The target is a DUF6894 domain-containing protein from Brevundimonas.

Target sequence: MSGYRLKLGVAGVDERLQLTAVDDNAARRQALLTMGDMLRDQAFRGDYGAALDLVVLNAGGDIVYEIHVTVT

Starting nanobody (VHH) binder, numbered sequentially along the chain rather than by an antibody scheme: EVQLQASGGGFVQPGGSLRLSCAASGAILNLRIMGWFRQAPGKEREFVSAINVGGDGIHYYADSVKGRFTISRDNSKNTVYLQMNSLRAEDTATYYCAWAPSLFSLRGDPYWGQGTQVTVSS

Structure prediction before any mutation:
Amino acid sequence: MSGYRLKLGVAGVDERLQLTAVDDNAARRQALLTMGDMLRDQAFRGDYGAALDLVVLNAGGDIVYEIHVTVT
Amino acid sequence: EVQLQASGGGFVQPGGSLRLSCAASGAILNLRIMGWFRQAPGKEREFVSAINVGGDGIHYYADSVKGRFTISRDNSKNTVYLQMNSLRAEDTATYYCAWAPSLFSLRGDPYWGQGTQVTVSS
């Protein structure tokens, strides 16, 4: 069982990282916390217009959670 | 400024283990994520593992090291560790510690420490 993966941004599959999560809810929580760090970083860098995307996949490749942030 | 000091590299036979350490010092208030990259001669630097040191402790691993490498932290010492088990010749590389404010910045343009050499040879 290979666990969960994160996909960052709109880049291809080579940007995927492995998560250590015991279930879907843990993976969703980790994804939200990861997005929080990224938004904080964006704010401190002054990059106010960048869109951020984060997708969580289970071991079977199914999407479990998606976070898409757009700024207008 | 943040300084990163990596240590623990060396020579080891295949199947052996090493533990790398990366100690952070200086202006560490914005230190949210620390990680390890590696670069073998003639290859591009590649991501190995990362840990959120700023609070939640989320761990991230490249596919090639999952199950063999374990990242951990000791925030009282501002240090992260990479325990490398079941080492293979393919793991031979210079290992670099890095930090960034986020996982996105770590994968893009992190702040680098000096490298430590790991050589796995029969």
């Amino acid at each position: 069982m290979s666990g969960y993966r994160l996909k960052l941004g709109v880049a291809g599959v080579d940007e995927r990282l492995q998560l250590t999560a015991v279930d879907d809810n843990a993976a969703r929580r980790q994804a939200l916390l990861t997005m929080g760090d990224m938004l904080r970083d964006q704010a401190f860098r002054g990059d106010y217009g960048a869109a951020l995307d984060l997708v969580v996949l289970n071991a079977g490749g199914d999407i479990v959670y998606e976070i898409h942030v757009t700024v207008t | 400024e943040v300084q990163l000091q990596a240590s623990g590299g060396g020579f080891v036979q295949p199947g052996g283990s090493l533990r790398l350490s990366c100690a952070a010092s200086g202006a560490i208030l914005n230190l949210r994520i620390m990680g390890w990259f590696r670069q073998a001669p003639g290859k591009e630097r590649e991501f190995v593992s990362a840990i959120n040191v700023g609070g939640d402790g989320i761990h991230y691993y490249a596919d090639s090291v999952k199950g063999r490498f374990t990242i951990s932290r000791d925030n009282s010492k501002n240090t992260v560790y990479l325990q490398m088990n079941s080492l293979r010749a393919e793991d031979t590389a210079t290992y670099y510690c890095a930090w960034a404010p986020s996982l996105f910045s770590l994968r893009g343009d992190p702040y680098w420490g000096q490298g430590t050499q790991v050589t796995v040879s029969s």

The structures and binding changes described here are computational predictions, not experimental observations.

The R107->F mutant, set against the starting design, is predicted to be a stronger binder of the target. In the binder's CDR3, R107 forms a salt bridge with target E15 and lies against target L17. Phenylalanine gives up the salt bridge and rests on target strand residues L8, E15 and L17. Covering this largely nonpolar surface with a ring seems to be worth more than the charge pair. Binder D56 also no longer sits near the like charge of target D37. This mutant becomes the running best.

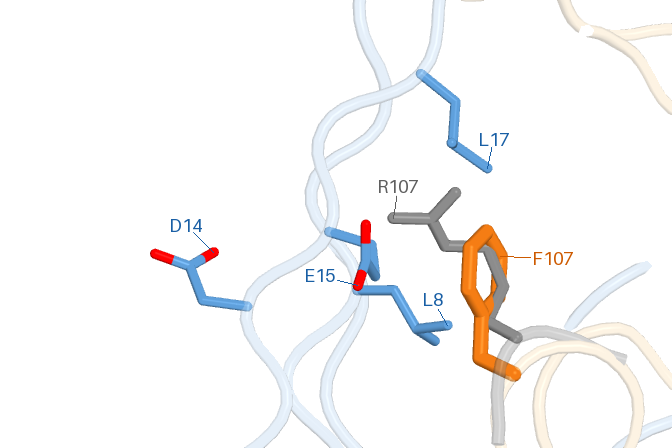
R107->F with target L8, D14, E15 and L17, showing the old side chain in gray, the new one in orange and target residues in blue. The close-ups each come from a single predicted structure, whose polar contacts are dashed; the description keeps to bonds found in a majority of the models.

The next mutant modeled combines S105->D and F107->G, and it appears to impair binding severely. In the running best, binder S105 hydrogen bonds to target D41 while F107 covers the strand surface. The mutant cannot be placed on the target with confidence, so its contacts are unknown. Aspartate might repel D41, and glycine leaves no side chain to pack, but the two effects cannot be separated. Neither mutation is kept.

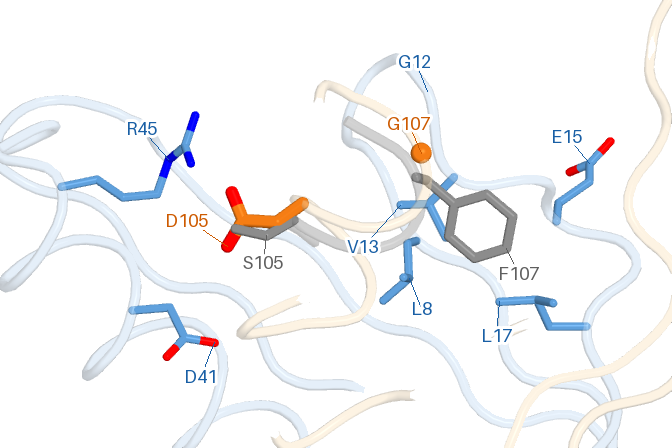
S105->D and F107->G with target residues including L8, E15, L17, D41 and R45.

The predicted outcome of F107->Q for engagement of the target is a large loss. Again no reliable pose emerges. Glutamine offers neither the ring that lies on target L8, E15 and L17 nor the positive charge that arginine paired with E15, which may be why it fares worse than both. F107 stays.

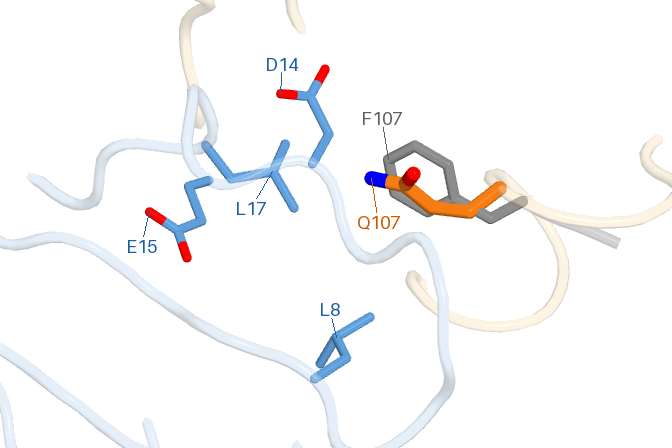
F107->Q with target L8, D14, E15 and L17.

Against the target, the form carrying P101->R and F104->I is predicted to perform better than the running best. Both positions are in CDR3. Binder P101 touches target D41, and arginine extends that contact to F44 on the same helix. Binder F104 lies against target V10, M38 and R45, whereas isoleucine sits on target M38 and L52. Elsewhere, binder S105 gains a backbone hydrogen bond to D41, and F107 loses touch with target L8. Replacing a rigid proline and a bulky ring may let the loop settle against the helix, though neither mutation can be credited alone. Both are carried forward.

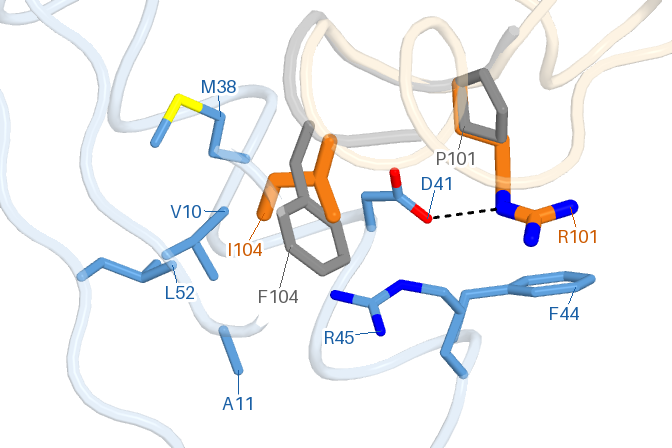
P101->R and F104->I with target residues including V10, M38, D41, F44 and L52.

The F107->R mutant, set against the running best, is a weaker predicted binder. Restoring arginine recovers the salt bridge with target E15 but sacrifices the ring's packing on target V13 and L17. As in the starting loop, nonpolar coverage appears to serve this site better than a charge pair, and F107 is retained.

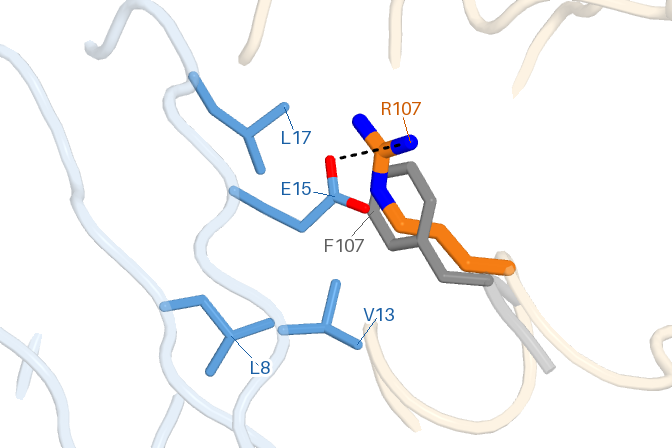
F107->R with target L8, V13, E15 and L17.

What is modeled in this case is R101->N, and it appears to leave binding essentially unaffected. Asparagine still touches target D41 but no longer reaches F44. This suggests that neither the F44 contact nor the positive charge at binder position 101 contributes much. The running best keeps R101.

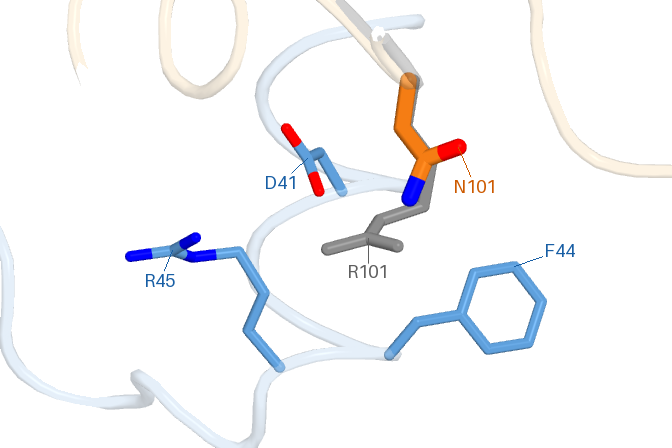
R101->N with target D41, F44 and R45.

The computed outcome of I104->M is no real change in engagement of the target. Isoleucine contacts target M38 and L52, while the longer methionine spreads over target V10, M38, D41 and Q42. Binder S105 loses its backbone hydrogen bond to D41, which may offset any benefit from the wider reach. I104 stays.

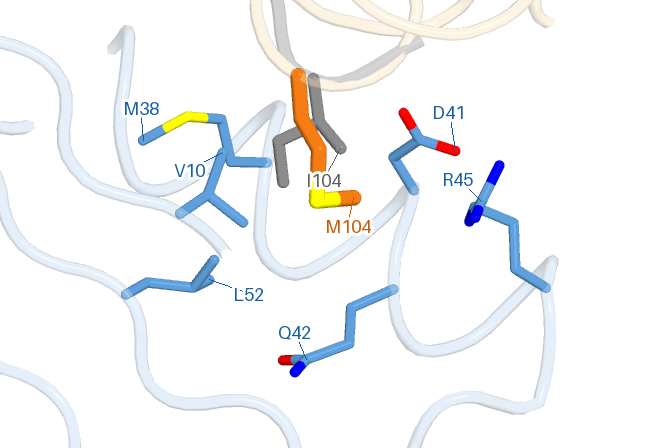
I104->M with target V10, M38, D41, Q42, R45 and L52.

Against the target, the I104->V form is expected to perform on a par with the running best. Valine trades target L52 for V10 and stays on M38. Isoleucine, methionine and valine all share the M38 contact, so a nonpolar side chain that reaches it seems sufficient. The mutation is not adopted.

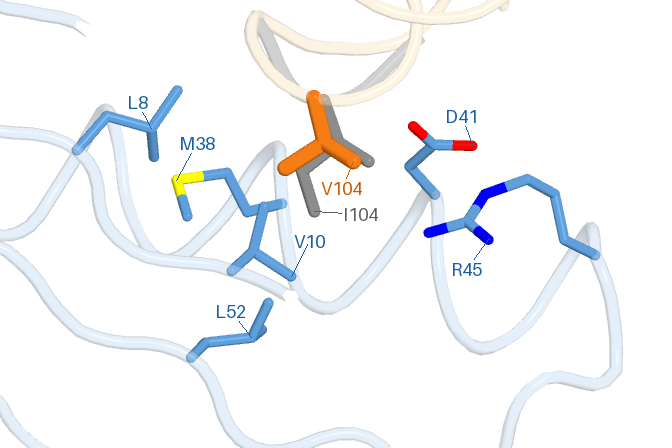
I104->V with target residues including V10, M38 and L52.

The S105->N mutant, compared with the running best, is predicted to bind more weakly. Binder S105 hydrogen bonds to target D41 through both backbone and side chain, whereas asparagine only grazes it. Neighboring contacts shift too: binder R101 leaves target F44 for the like-charged R45, S102 loses target D37, and I104 loses target L52, although L103 picks up target L8. Asparagine can donate hydrogen bonds, so the likely problem is its size and geometry. S105 is kept.

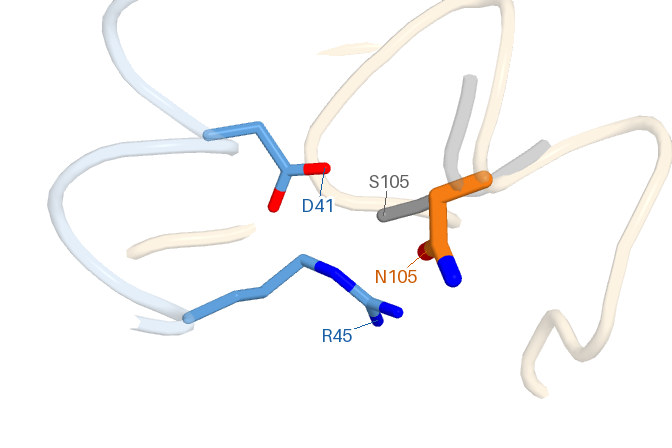
S105->N with target D41 and R45.

Modeled next is N52->R, and it appears to enhance binding greatly. In CDR2, binder N52 hydrogen bonds to D37 on the target helix. Arginine turns this into a salt bridge and also lies along target L33 and D37. Further away, binder D56 gains a salt bridge with target R29, Y61 meets target T20, and K66 hydrogen bonds to the backbone of target L19. A long side chain with a positive tip plausibly suits an acidic residue flanked by a leucine, and the other new contacts may add to the gain. This mutant becomes the running best.

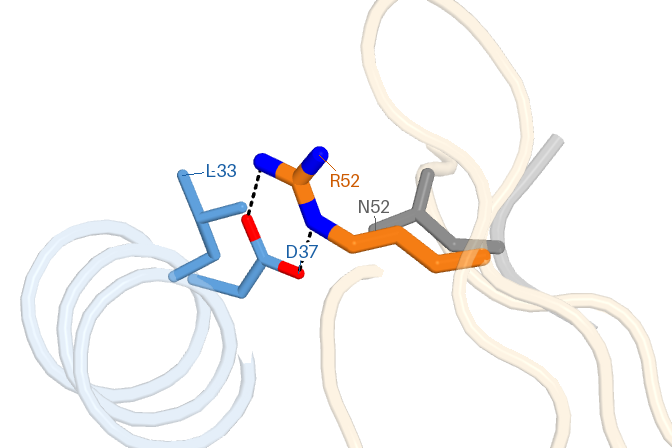
Binder N52->R with target L33 and D37.

For binder L29->S, the predicted outcome is no appreciable change in engagement. Neither leucine nor serine at this CDR1 position makes lasting contact with the target. Binder F107 loses its contact with target V13, at no evident cost. The running best retains leucine.

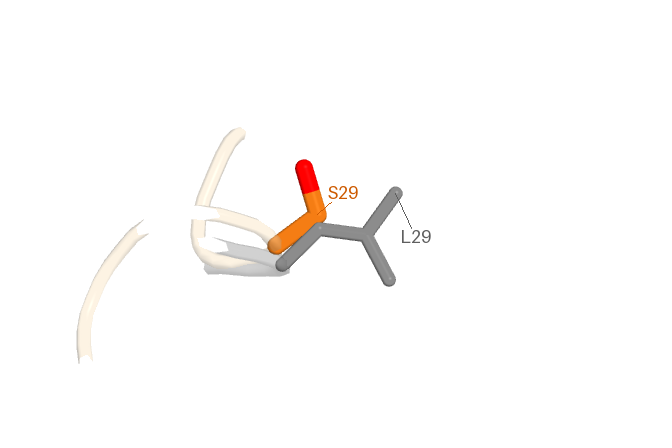
Binder L29->S, with no target residue near enough to be drawn.

Against the target, the form with D56->Y and S102->Y performs worse than the running best in the prediction. In CDR2, Y56 lies against target R29 and L33 but lacks the salt bridge that aspartate makes with R29. In CDR3, Y102 touches target D37, R40 and D41, giving up serine's hydrogen bond to D41 and its contact with M38. Binder R32 and R52 also lose some packing, while L103 and I104 gain some. Either lost polar interaction could explain the decline, and neither mutation is carried forward.

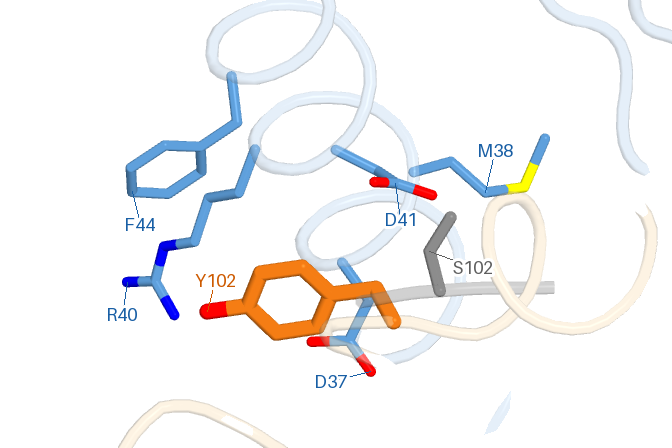
S102->Y with target D37, M38, R40, D41 and F44.

The S102->T mutant, set against the running best, is a much weaker predicted binder. Serine nestles among target D37, M38 and D41 and hydrogen bonds to D41. Threonine still touches M38 and D41, but that bond and the D37 contact disappear. Binder S105 also loses its hydrogen bonds to D41, and R52 comes off target L33. Although threonine retains a hydroxyl, its extra methyl group probably disturbs the way the loop wraps around D41. S102 stays.

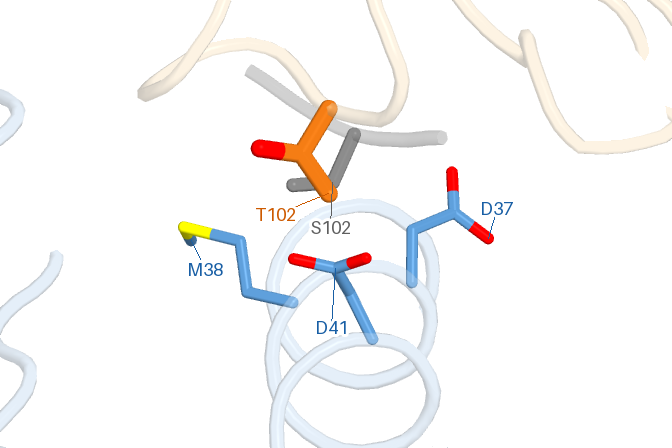
S102->T with target D37, M38 and D41.

Here the modeled mutation is R101->E, and it appears to leave binding about the same. Glutamate stays on target D41, drops F44 and forms a salt bridge with target R40. Binder S105 gains a hydrogen bond to target R45, and L103 and F107 reach target L8, while R52, Y61 and K66 lose their contacts with target L33, T20 and L19, respectively. These shifts may cancel, leaving position 101 tolerant of either charge. R101 is retained.

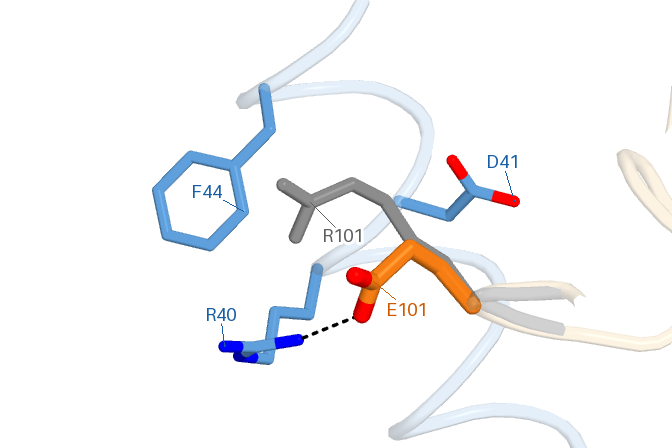
R101->E with target R40, D41 and F44.

The computed effect of binder N30->M on engagement of the target is negligible. This CDR1 asparagine only brushes target R40, and methionine makes no persistent contact, so there seems to be little to gain or lose. The running best is unchanged.

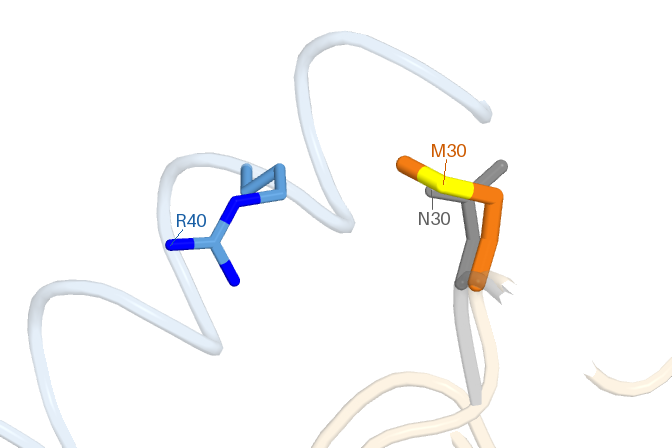
Binder N30->M with target R40.

Against the target, the S102->R form is predicted to perform far worse than the running best. It yields no dependable pose, so no new contacts explain the result. Arginine might seem a match for the acidic target residues D37 and D41, but it probably cannot reproduce serine's close fit and hydrogen bond, which threonine and tyrosine also fail to keep. The mutation is discarded.

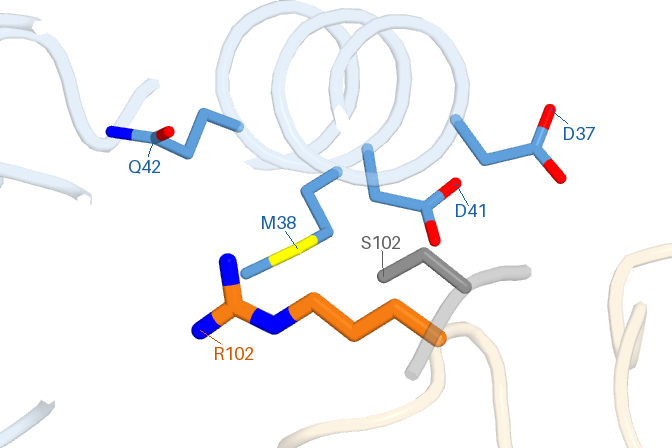
S102->R with target D37, M38, D41 and Q42.

The best design overall carries N52->R, P101->R, F104->I and R107->F. It is predicted to bind far better than the starting design, and its interface is modeled with confidence.

Final sequence: EVQLQASGGGFVQPGGSLRLSCAASGAILNLRIMGWFRQAPGKEREFVSAIRVGGDGIHYYADSVKGRFTISRDNSKNTVYLQMNSLRAEDTATYYCAWARSLISLFGDPYWGQGTQVTVSS

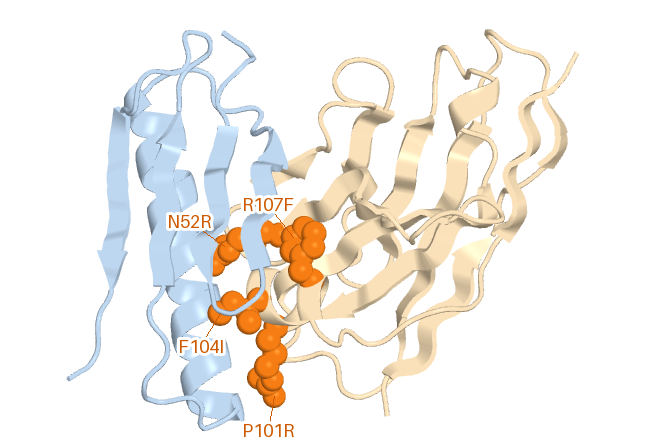
The whole final complex, with the target in pale blue, the binder in pale orange and the side chains that differ from the start as orange spheres.

The predictions favor a binder that meets the acidic residues of the target helix with well-placed polar groups and covers the neighboring strands with nonpolar ones. On the helix, target D37 is better served by arginine than by asparagine at binder position 52, alongside the salt bridge from binder R32. Target D41 favors the small, hydrogen-bonding serines at 102 and 105. Binder D56 pairs with target R29, though its contribution is not tested alone.

On the strands, the predictions favor phenylalanine at binder position 107, over target V13, E15 and L17, with binder L103 also on L17. Position 104 accepts isoleucine, valine or methionine against target M38. Binder framework residues F47, Y60, Y61, D63 and K66 complete the interface, mainly around target R5 and L17 to T20, but no mutant probes them. Binder position 101 and CDR1 positions 29 and 30 tolerate the replacements tried.

The changes to avoid, by these predictions, are replacing S102 or S105, even with a similar polar residue, exchanging F107 for glutamine or arginine, combining S105->D with F107->G, and placing tyrosines at 56 and 102 together.